A binder for this site faces a mixed chemical problem. The target, a response regulator receiver domain-containing protein from Bauldia litoralis, presents aromatic and aliphatic side chains among acids and amides, spread over helix, strand and loop. A partner must cover nonpolar surface while compensating any polar group it takes out of water.

Target sequence: MKRTAGGPLSGLSVLIVEDEFLIAVEAQRIIEEAGAASAWPVNSVDAARKHLANQSVDVVILDMRLGDGDSGGLMAELLACGTPFVIASGLAMTHSHAAVVVMKPYRDIDLVDAILATMASSRNS

The starting design is a 76-residue minibinder: DERERLVALIRRTFPDAEARRDALEAGLGDDGIFGFLHILYRRSREAARALRDFYREHPGAGRLLRQVAREELAAQ

The two are predicted to dock like this:
């Protein structure tokens, strides 16, 4: 049972879509230590879709360079459903659609701030 | 010694041999180390953290995990 009370991500369920294991589990650690209710890493778009079909998720951390190559399709699905997401990128790029981006390798605070930023943006109706 | 630690983690997390076999077979599927992380995480966050720590200490953990899993399945 997780005992981190009152952290900035308290109560959130986070899906981490990242095919590099060390990166995925470091993100999981950061998110758990920030108080999240769950941080679930998957290594492909197909695995992410299966998880989203079966579980409620508050925010998705989406790596744009996944091995199965369909990150753009998943991003479109998240946009259509209104599910907040953060793009994790190893390239210095910014999407013109006001997507929240965190650069890899990111510091703990950078990932947490990106999650909070995308959650705040999606709350506007 | 790292091998024995990994075997101990697997057996401690899944003391029942049938459940252990099913978990190992599922974990060897597409990406064994992610599969094992999922199985451990659902069973015990503490076990999942132990796998993460083990992997940090041992960069070849994915290969070792597959080797250990095959040996555990063969040893039944």
């Amino acid at each position: 049972m997780k005992r981190t009370a009152g952290g900035p991500l308290s109560g959130l369920s986070v899906l981490i879509v990242e095919d590099e294991f060390l990166i995925a589990v470091e993100a999981q650690r950061i998110i758990e230590e920030a108080g999240a209710a769950s941080a679930w890493p998957v290594n492909s778009v197909d695995a992410a879709r299966k998880h989203l079909a079966n579980q409620s998720v508050d925010v998705v951390i989406l790596d744009m360079r996944l091995g199965d190559g369909d990150s753009g399709g998943l991003m479109a699905e998240l946009l259509a459903c209104g599910t907040p997401f953060v793009i994790a990128s190893g390239l210095a790029m910014t999407h013109s659609h006001a997507a929240v981006v965190v650069m890899k390798p990111y510091r703990d605070i950078d990932l947490v701030d990106a999650i909070l930023a995308t959650m705040a943006s999606s709350r506007n109706s | 010694d790292e091998r024995e630690r990994l075997v101990a983690l697997i057996r401690r997390t899944f003391p029942d041999a049938e459940a252990r076999r099913d978990a190992l077979e599922a974990g060897l599927g597409d990406d064994g180390i992610f599969g094992f992380l999922h199985i451990l995480y659902r069973r015990s966050r503490e076990a999942a953290r132990a796998l993460r720590d083990f992997y940090r200490e041992h960069p070849g953990a994915g290969r070792l995990l597959r080797q250990v899993a095959r040996e555990e399945l063969a040893a039944q």

Every structure and outcome here reflects how a predictive model sees the interface, and none comes from the bench. Each round mutates the incumbent, the best design so far. Mutated positions always belong to the binder, and the residues they touch belong to the target.

## Round 1: Position 33

The first mutation is isoleucine 33 to valine, in helix 3. The starting design has no reliable placement on the target, so Ile33 has no assignable contacts. The calculation disfavors the change. The variant cannot be placed either, leaving the result unexplained.

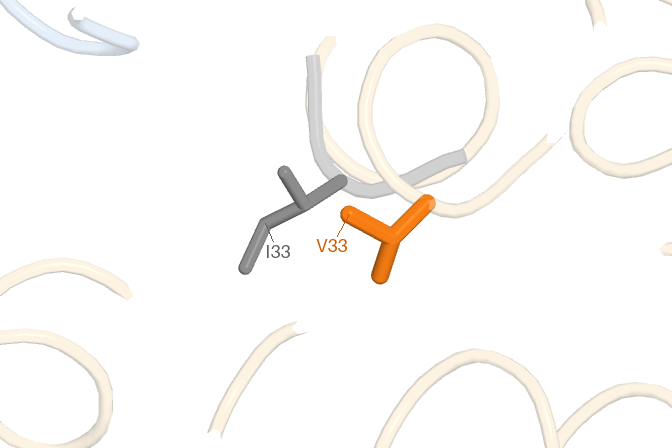
Isoleucine 33 to valine, with the old binder overlaid on the new pose; old side chains are gray, new ones orange and target residues blue, though none is near enough to draw here. The close-ups each come from a single predicted structure, whose polar contacts are dashed; a bond that most other predictions lack is treated as absent in the text.

## Round 2: Positions 33, 34, 38 and 45

The unplaced starting design now takes isoleucine 33 to leucine, phenylalanine 34 to glutamine, histidine 38 to valine and arginine 45 to serine. The set is expected to reduce affinity. Placement remains uncertain, and the start stays the incumbent.

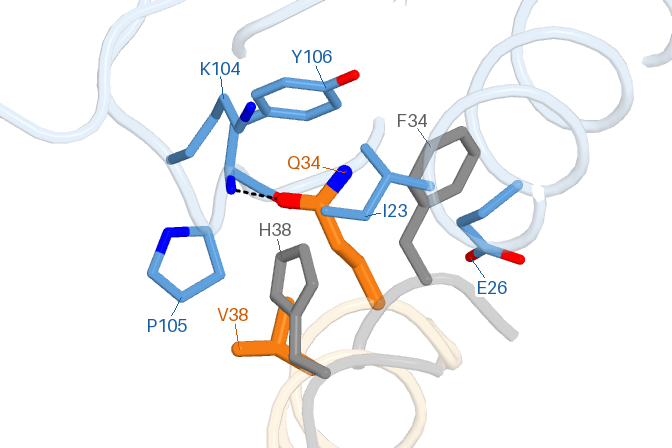
Phenylalanine 34 to glutamine and histidine 38 to valine, with the old binder overlaid on the new pose, near target Ile23, Glu26, Lys104, Pro105 and Tyr106.

## Round 3: Position 42

Arginine 42 to glutamate reverses a charge in helix 3, again with no defined contacts beforehand. It is favored by the calculation and carried forward. The binder now has a credible placement, with Glu42 against target Trp40. That contact alone hardly explains why the whole interface settles.

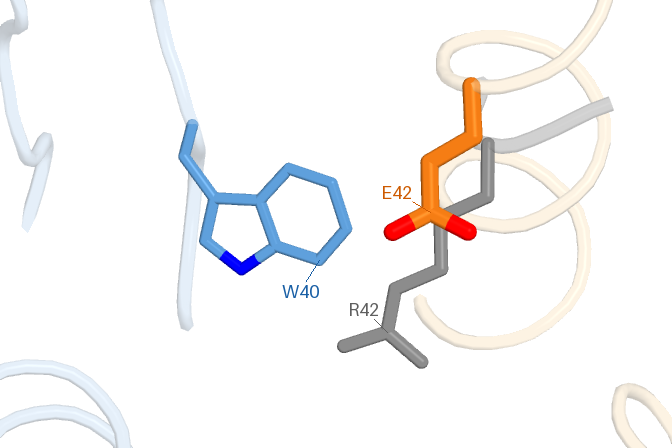
Arginine 42 to glutamate, beside target Trp40.

## Round 4: Position 52

Next is arginine 52 to asparagine, in helix 4. The arginine rests on target Val25, hydrogen-bonds to Gln28 and forms a salt bridge with Glu32. Affinity is expected to fall sharply. The binder loses its defined placement, plausibly because short, neutral asparagine cannot span those partners.

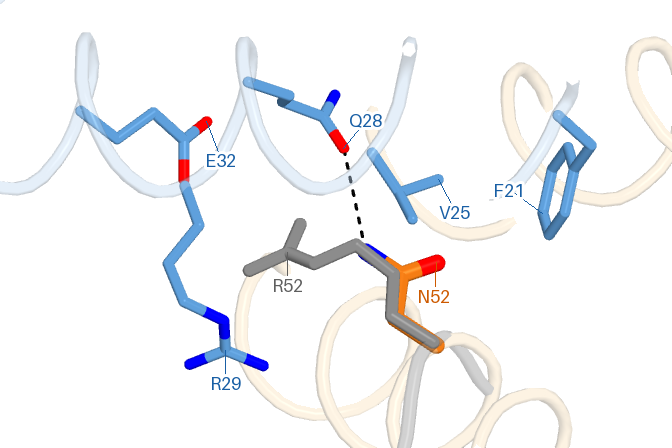
Arginine 52 to asparagine, near target Val25, Gln28 and Glu32.

## Round 5: Positions 1, 2 and 30

Aspartate 1 to glycine, glutamate 2 to proline and aspartate 30 to proline alter residues without persistent target contacts. Predicted affinity is essentially unchanged, so the incumbent stays. The replacements find no lasting partners either. Elsewhere, binder Arg45 gains a salt bridge to target Glu32 while binder Tyr41 stops packing against Ala39, perhaps an even trade.

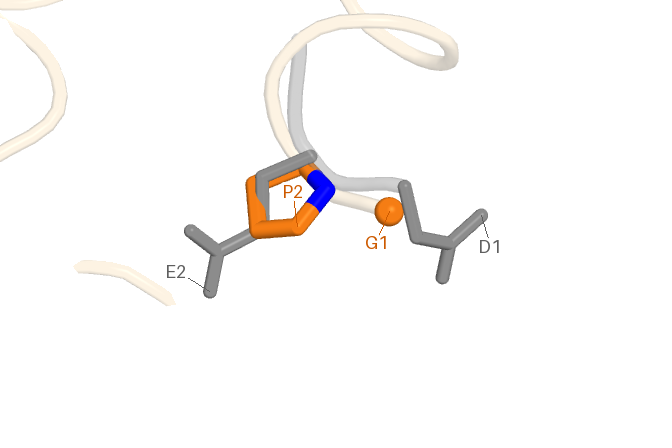
Aspartate 1 to glycine and glutamate 2 to proline, with the old binder overlaid on the new pose and no target residue in range.

## Round 6: Positions 27, 37 and 41

This round combines glycine 27 to alanine, leucine 37 to glutamine and tyrosine 41 to arginine. Gly27 has no consistent partner, and Leu37 touches target Phe21 and Pro41. Tyr41 lies against target Gln28, Glu32, Ala39 and Trp40, hydrogen-bonding to Glu32 and the Ala39 backbone.

The combination is expected to enhance affinity and becomes the incumbent. Ala27 stays unengaged, Gln37 keeps the Phe21 contact, and Arg41 touches Gln28 and forms a salt bridge with Glu32. Binder Arg45 also pairs with Glu32, binder Asp31 gains a backbone hydrogen bond to Asn43, and binder Arg56 meets Leu22. In exchange, binder Glu42 leaves Trp40, and binder Arg45 and Arg52 lose hydrogen bonds to the target's Ala37 backbone and Gln28, respectively. Better charge pairing is a plausible reason, but no single mutation can take the credit.

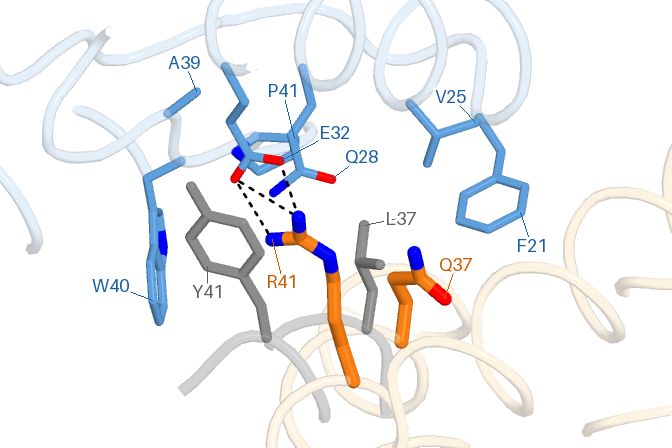
Tyrosine 41 to arginine and leucine 37 to glutamine, near target Phe21, Gln28, Glu32, Trp40 and Pro41.

## Round 7: Position 38

Histidine 38 to asparagine replaces a helix 3 ring that lies against target Trp40 and Pro41 and hydrogen-bonds to the Pro41 backbone. The calculation strongly disfavors it. Asn38 keeps the hydrogen bond and the Trp40 contact but loses the packing against Pro41, suggesting that the ring's surface matters.

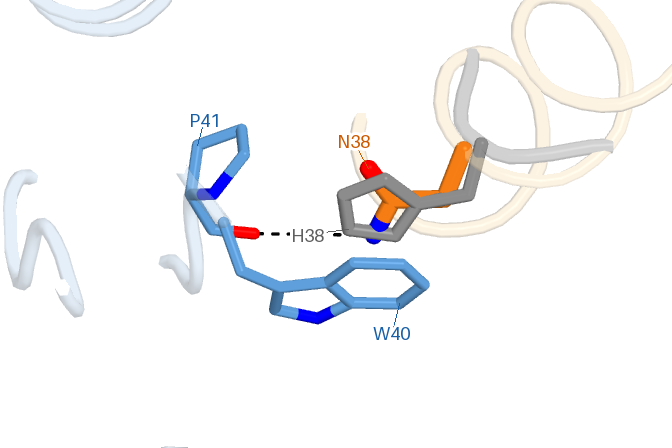
Histidine 38 to asparagine, beside target Trp40 and Pro41.

## Round 8: Position 30

Aspartate 30 to threonine changes a loop residue that only grazes target Asn43. Reduced affinity is expected. Threonine's contact is just as marginal, so the interface offers no clear explanation.

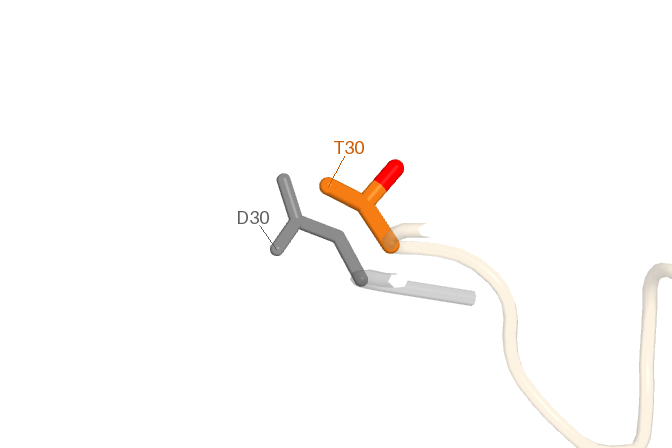
Aspartate 30 to threonine, with no target residue near enough to show.

## Round 9: Position 33

Isoleucine 33 to glutamine alters a side chain that now sits against target Phe21. This mutation is heavily disfavored by the calculation. Gln33 still reaches Phe21, but binder Asp31 loses its backbone hydrogen bond to Asn43, and binder Tyr55 leaves Leu22. A polar amide probably suits this nonpolar spot poorly and unsettles other contacts.

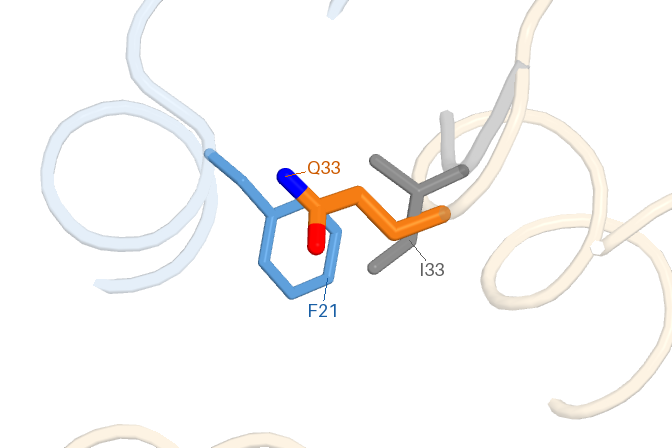
Isoleucine 33 to glutamine, beside target Phe21.

## Round 10: Position 56

In helix 4, arginine 56 to proline replaces a residue touching target Leu22. A large loss of affinity is predicted. Pro56 keeps that contact, so the likelier cause is the backbone: proline lacks the amide hydrogen that helps hold a helix together.

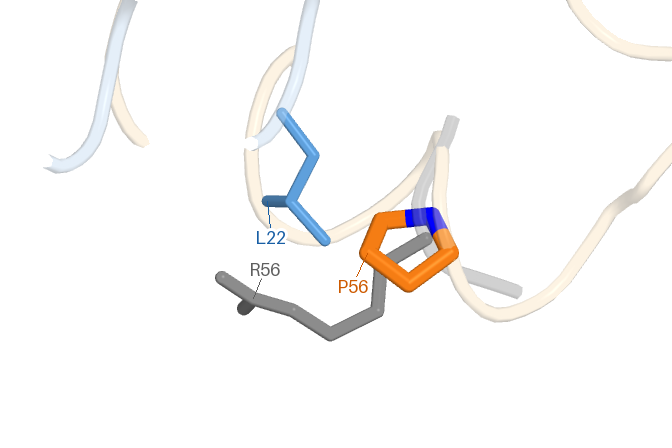
Arginine 56 to proline, beside target Leu22.

## Round 11: Positions 30, 41, 45 and 52

The mutations are aspartate 30 to asparagine, arginine 41 to valine, arginine 45 to glutamine and arginine 52 to lysine. Asp30 skims target Asn43, Arg41 touches Gln28, Arg41 and Arg45 both pair with Glu32, and Arg52 rests on Val25. Together the changes are expected to reduce affinity greatly. No reliable placement survives. Removing both charged partners of Glu32 is a likely cause, though it is not tested alone.

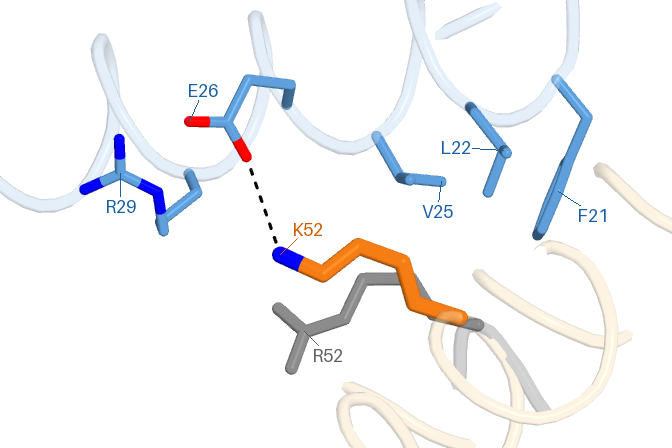
Arginine 52 to lysine, near target Phe21, Leu22, Val25, Glu26 and Arg29.

## Round 12: Positions 41, 45, 51 and 52

Arginine 41 to tyrosine and arginine 45 to histidine replace the partners of target Glu32. Leucine 51 to methionine and arginine 52 to isoleucine alter contacts with target Phe21 and Val25, respectively. The calculation strongly disfavors the set.

Tyr41 recovers broad packing and its earlier hydrogen bonds, but His45 only brushes Glu32 and Ala37. Met51 leaves Phe21, while Ile52 touches Val25 and Arg29. Binder Glu42 regains Trp40, binder Asp31 loses its bond to Asn43, and binder Arg56 leaves Leu22 and lies near the like charge of target Arg29. Lost salt bridges and added repulsion may outweigh the new packing.

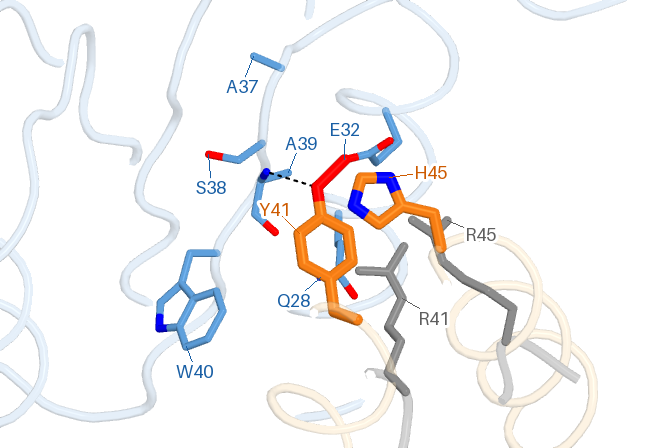
Arginine 41 to tyrosine and arginine 45 to histidine, near target Gln28, Glu32, Ala37, Ala39 and Trp40.

## Round 13: Positions 19, 33, 38 and 41

Alanine 19 to valine joins isoleucine 33 to valine, histidine 38 to asparagine and arginine 41 to asparagine. Ala19 has no regular partner, Ile33 touches target Phe21, His38 engages Trp40 and Pro41, and Arg41 engages Gln28 and Glu32. Expected affinity drops steeply, and the binder's position becomes uncertain. Asn38 was very costly alone, and losing a salt bridge may add to the damage.

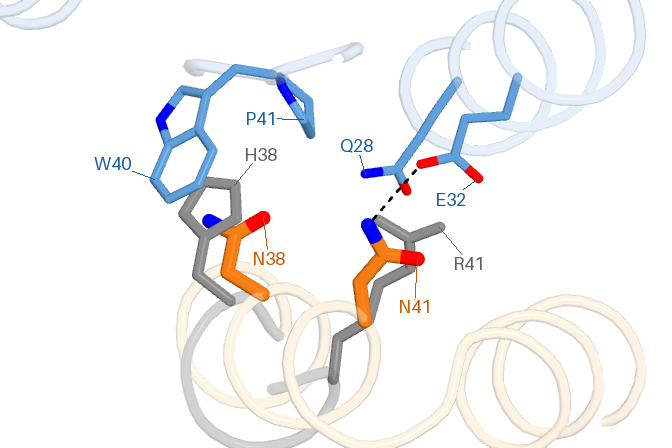
Histidine 38 to asparagine and arginine 41 to asparagine, near target Gln28, Glu32, Trp40 and Pro41.

## Round 14: Position 38

Histidine 38 to leucine revisits the ring that contacts target Trp40 and Pro41. It is strongly disfavored by the calculation. Leucine touches both residues but cannot hydrogen-bond to the Pro41 backbone. Read alongside round 7, this suggests that the position needs packing and hydrogen bonding together.

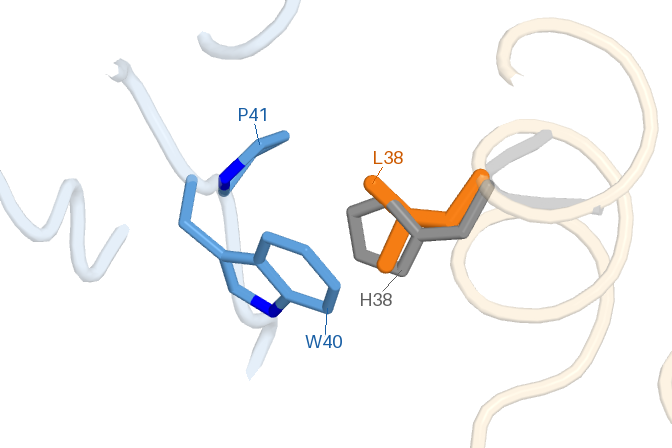
Histidine 38 to leucine, beside target Trp40 and Pro41.

## Round 15: Position 34

Phenylalanine 34 to leucine changes a helix 3 residue nestled among target Asp19, Phe21, Ala24, Pro41, Val42 and Asn43. The mutation is expected to reduce affinity. Leu34 keeps all but Asp19, and binder Arg56 loses Leu22. The larger, flat ring probably fills this space better.

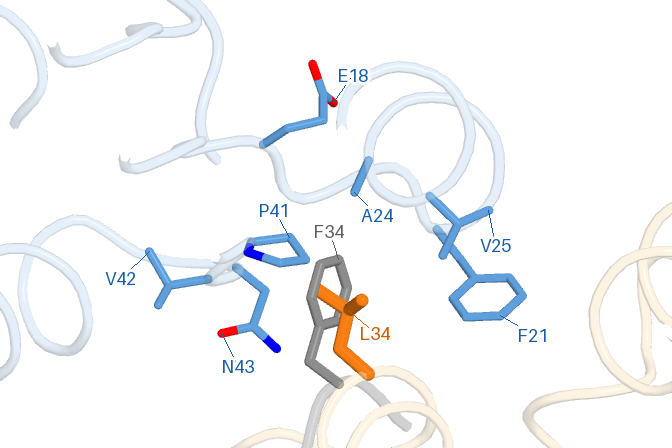
Phenylalanine 34 to leucine, among target Phe21, Ala24, Pro41, Val42 and Asn43.

## Round 16: Positions 34, 41 and 45

Phenylalanine 34 to leucine, in that same cluster, returns with arginine 41 to lysine and arginine 45 to glutamate, at the two partners of target Glu32. The calculation disfavors this by a wide margin. Leu34 again misses Asp19, and Lys41 preserves the Gln28 contact and salt bridge, but Glu45 disengages. An acid near Glu32 plausibly compounds the leucine's cost, although lysine may contribute too.

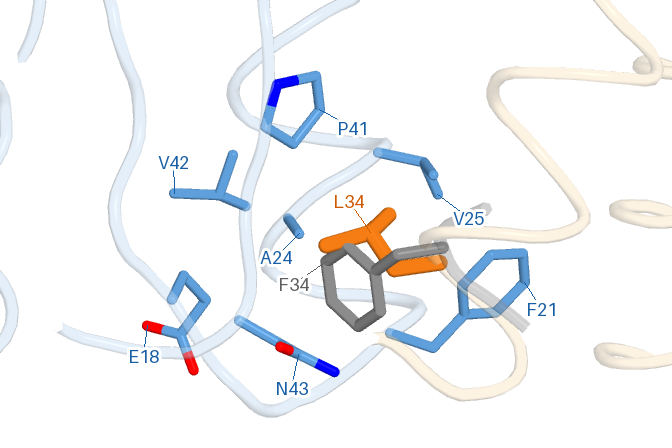
Phenylalanine 34 to leucine, with target Phe21, Ala24, Val25, Pro41, Val42 and Asn43.

## Round 17: Position 33

Isoleucine 33 to valine is tried alone again, this time with Ile33 resting on target Phe21. It is expected to enhance affinity and is kept. Valine retains the contact and may simply fit better, though the contacts show no difference. The same mutation was disfavored in round 1, so its value evidently depends on the surrounding design.

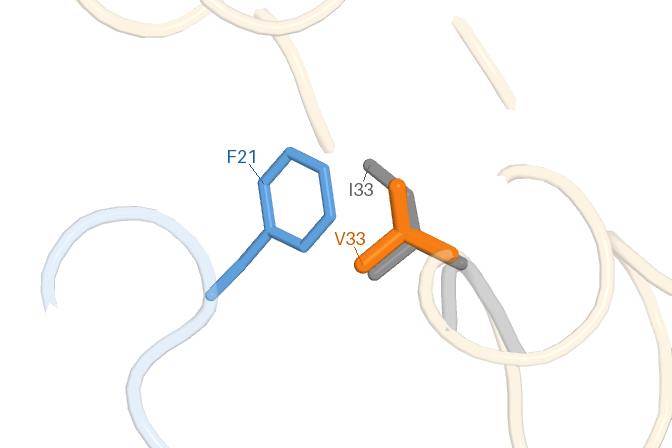
Isoleucine 33 to valine, beside target Phe21.

## Round 18: Positions 22, 31, 58 and 60

Aspartate 22 to arginine, in helix 2, accompanies three loop mutations: aspartate 31 to glutamate, histidine 58 to valine and glycine 60 to aspartate. Only Asp31 has a lasting contact, its backbone hydrogen bond to target Asn43. The calculation favors the set, which becomes the incumbent. Glu31 keeps that bond and also reaches target Ala47, while the others remain unengaged. The extra reach may help, but its share cannot be separated.

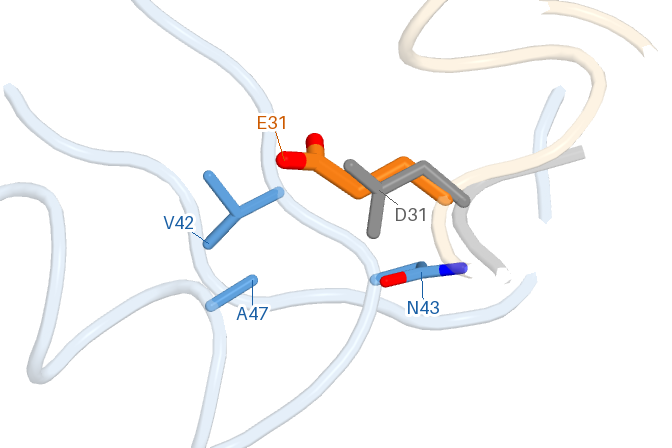
Aspartate 31 to glutamate, near target Val42, Asn43 and Ala47.

## The resulting design

The best design carries the mutations from rounds 3, 6, 17 and 18: DERERLVALIRRTFPDAEARRRALEAALGDEGVFGFQHILRERSREAARALRDFYREVPDAGRLLRQVAREELAAQ

Its interface is confidently modelled, and its predicted affinity is far better than the start's.

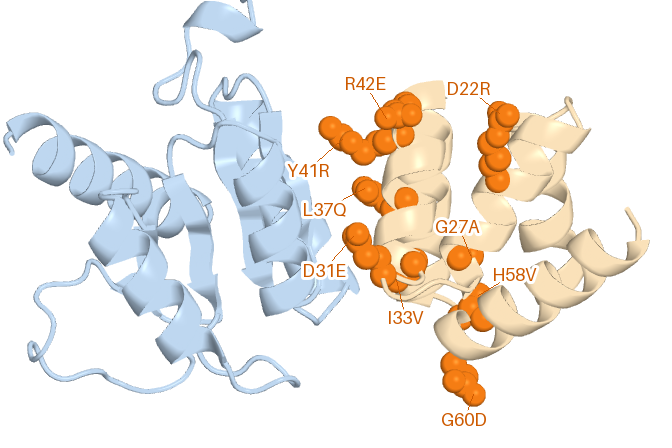
The final complex, with the target pale blue, the binder pale orange and side chains that differ from the start as orange spheres.

## What this target wants

The predictions favor nonpolar cover around target Phe21: an aromatic ring at binder position 34, a compact branched side chain at 33, and Leu51 and Tyr55 alongside. Binder Gln37 borders this patch and hydrogen-bonds to target Gln28. At position 38 they favor histidine, which in the final model both packs against and hydrogen-bonds to target Trp40 and Pro41.

Around that center, they favor long, positive side chains at binder positions 41 and 45, facing target Glu32, though this evidence comes from combined mutations. Binder Arg52 and Arg56 cover target Val25 and Leu22, and binder Glu31 engages target Asn43 and Ala47.

The calculations argue against a polar side chain at binder position 33, a smaller one at 34 or 52, and a replacement at 38 that does only half of histidine's job. They also discourage proline at 56 and leaving target Glu32 without positive partners.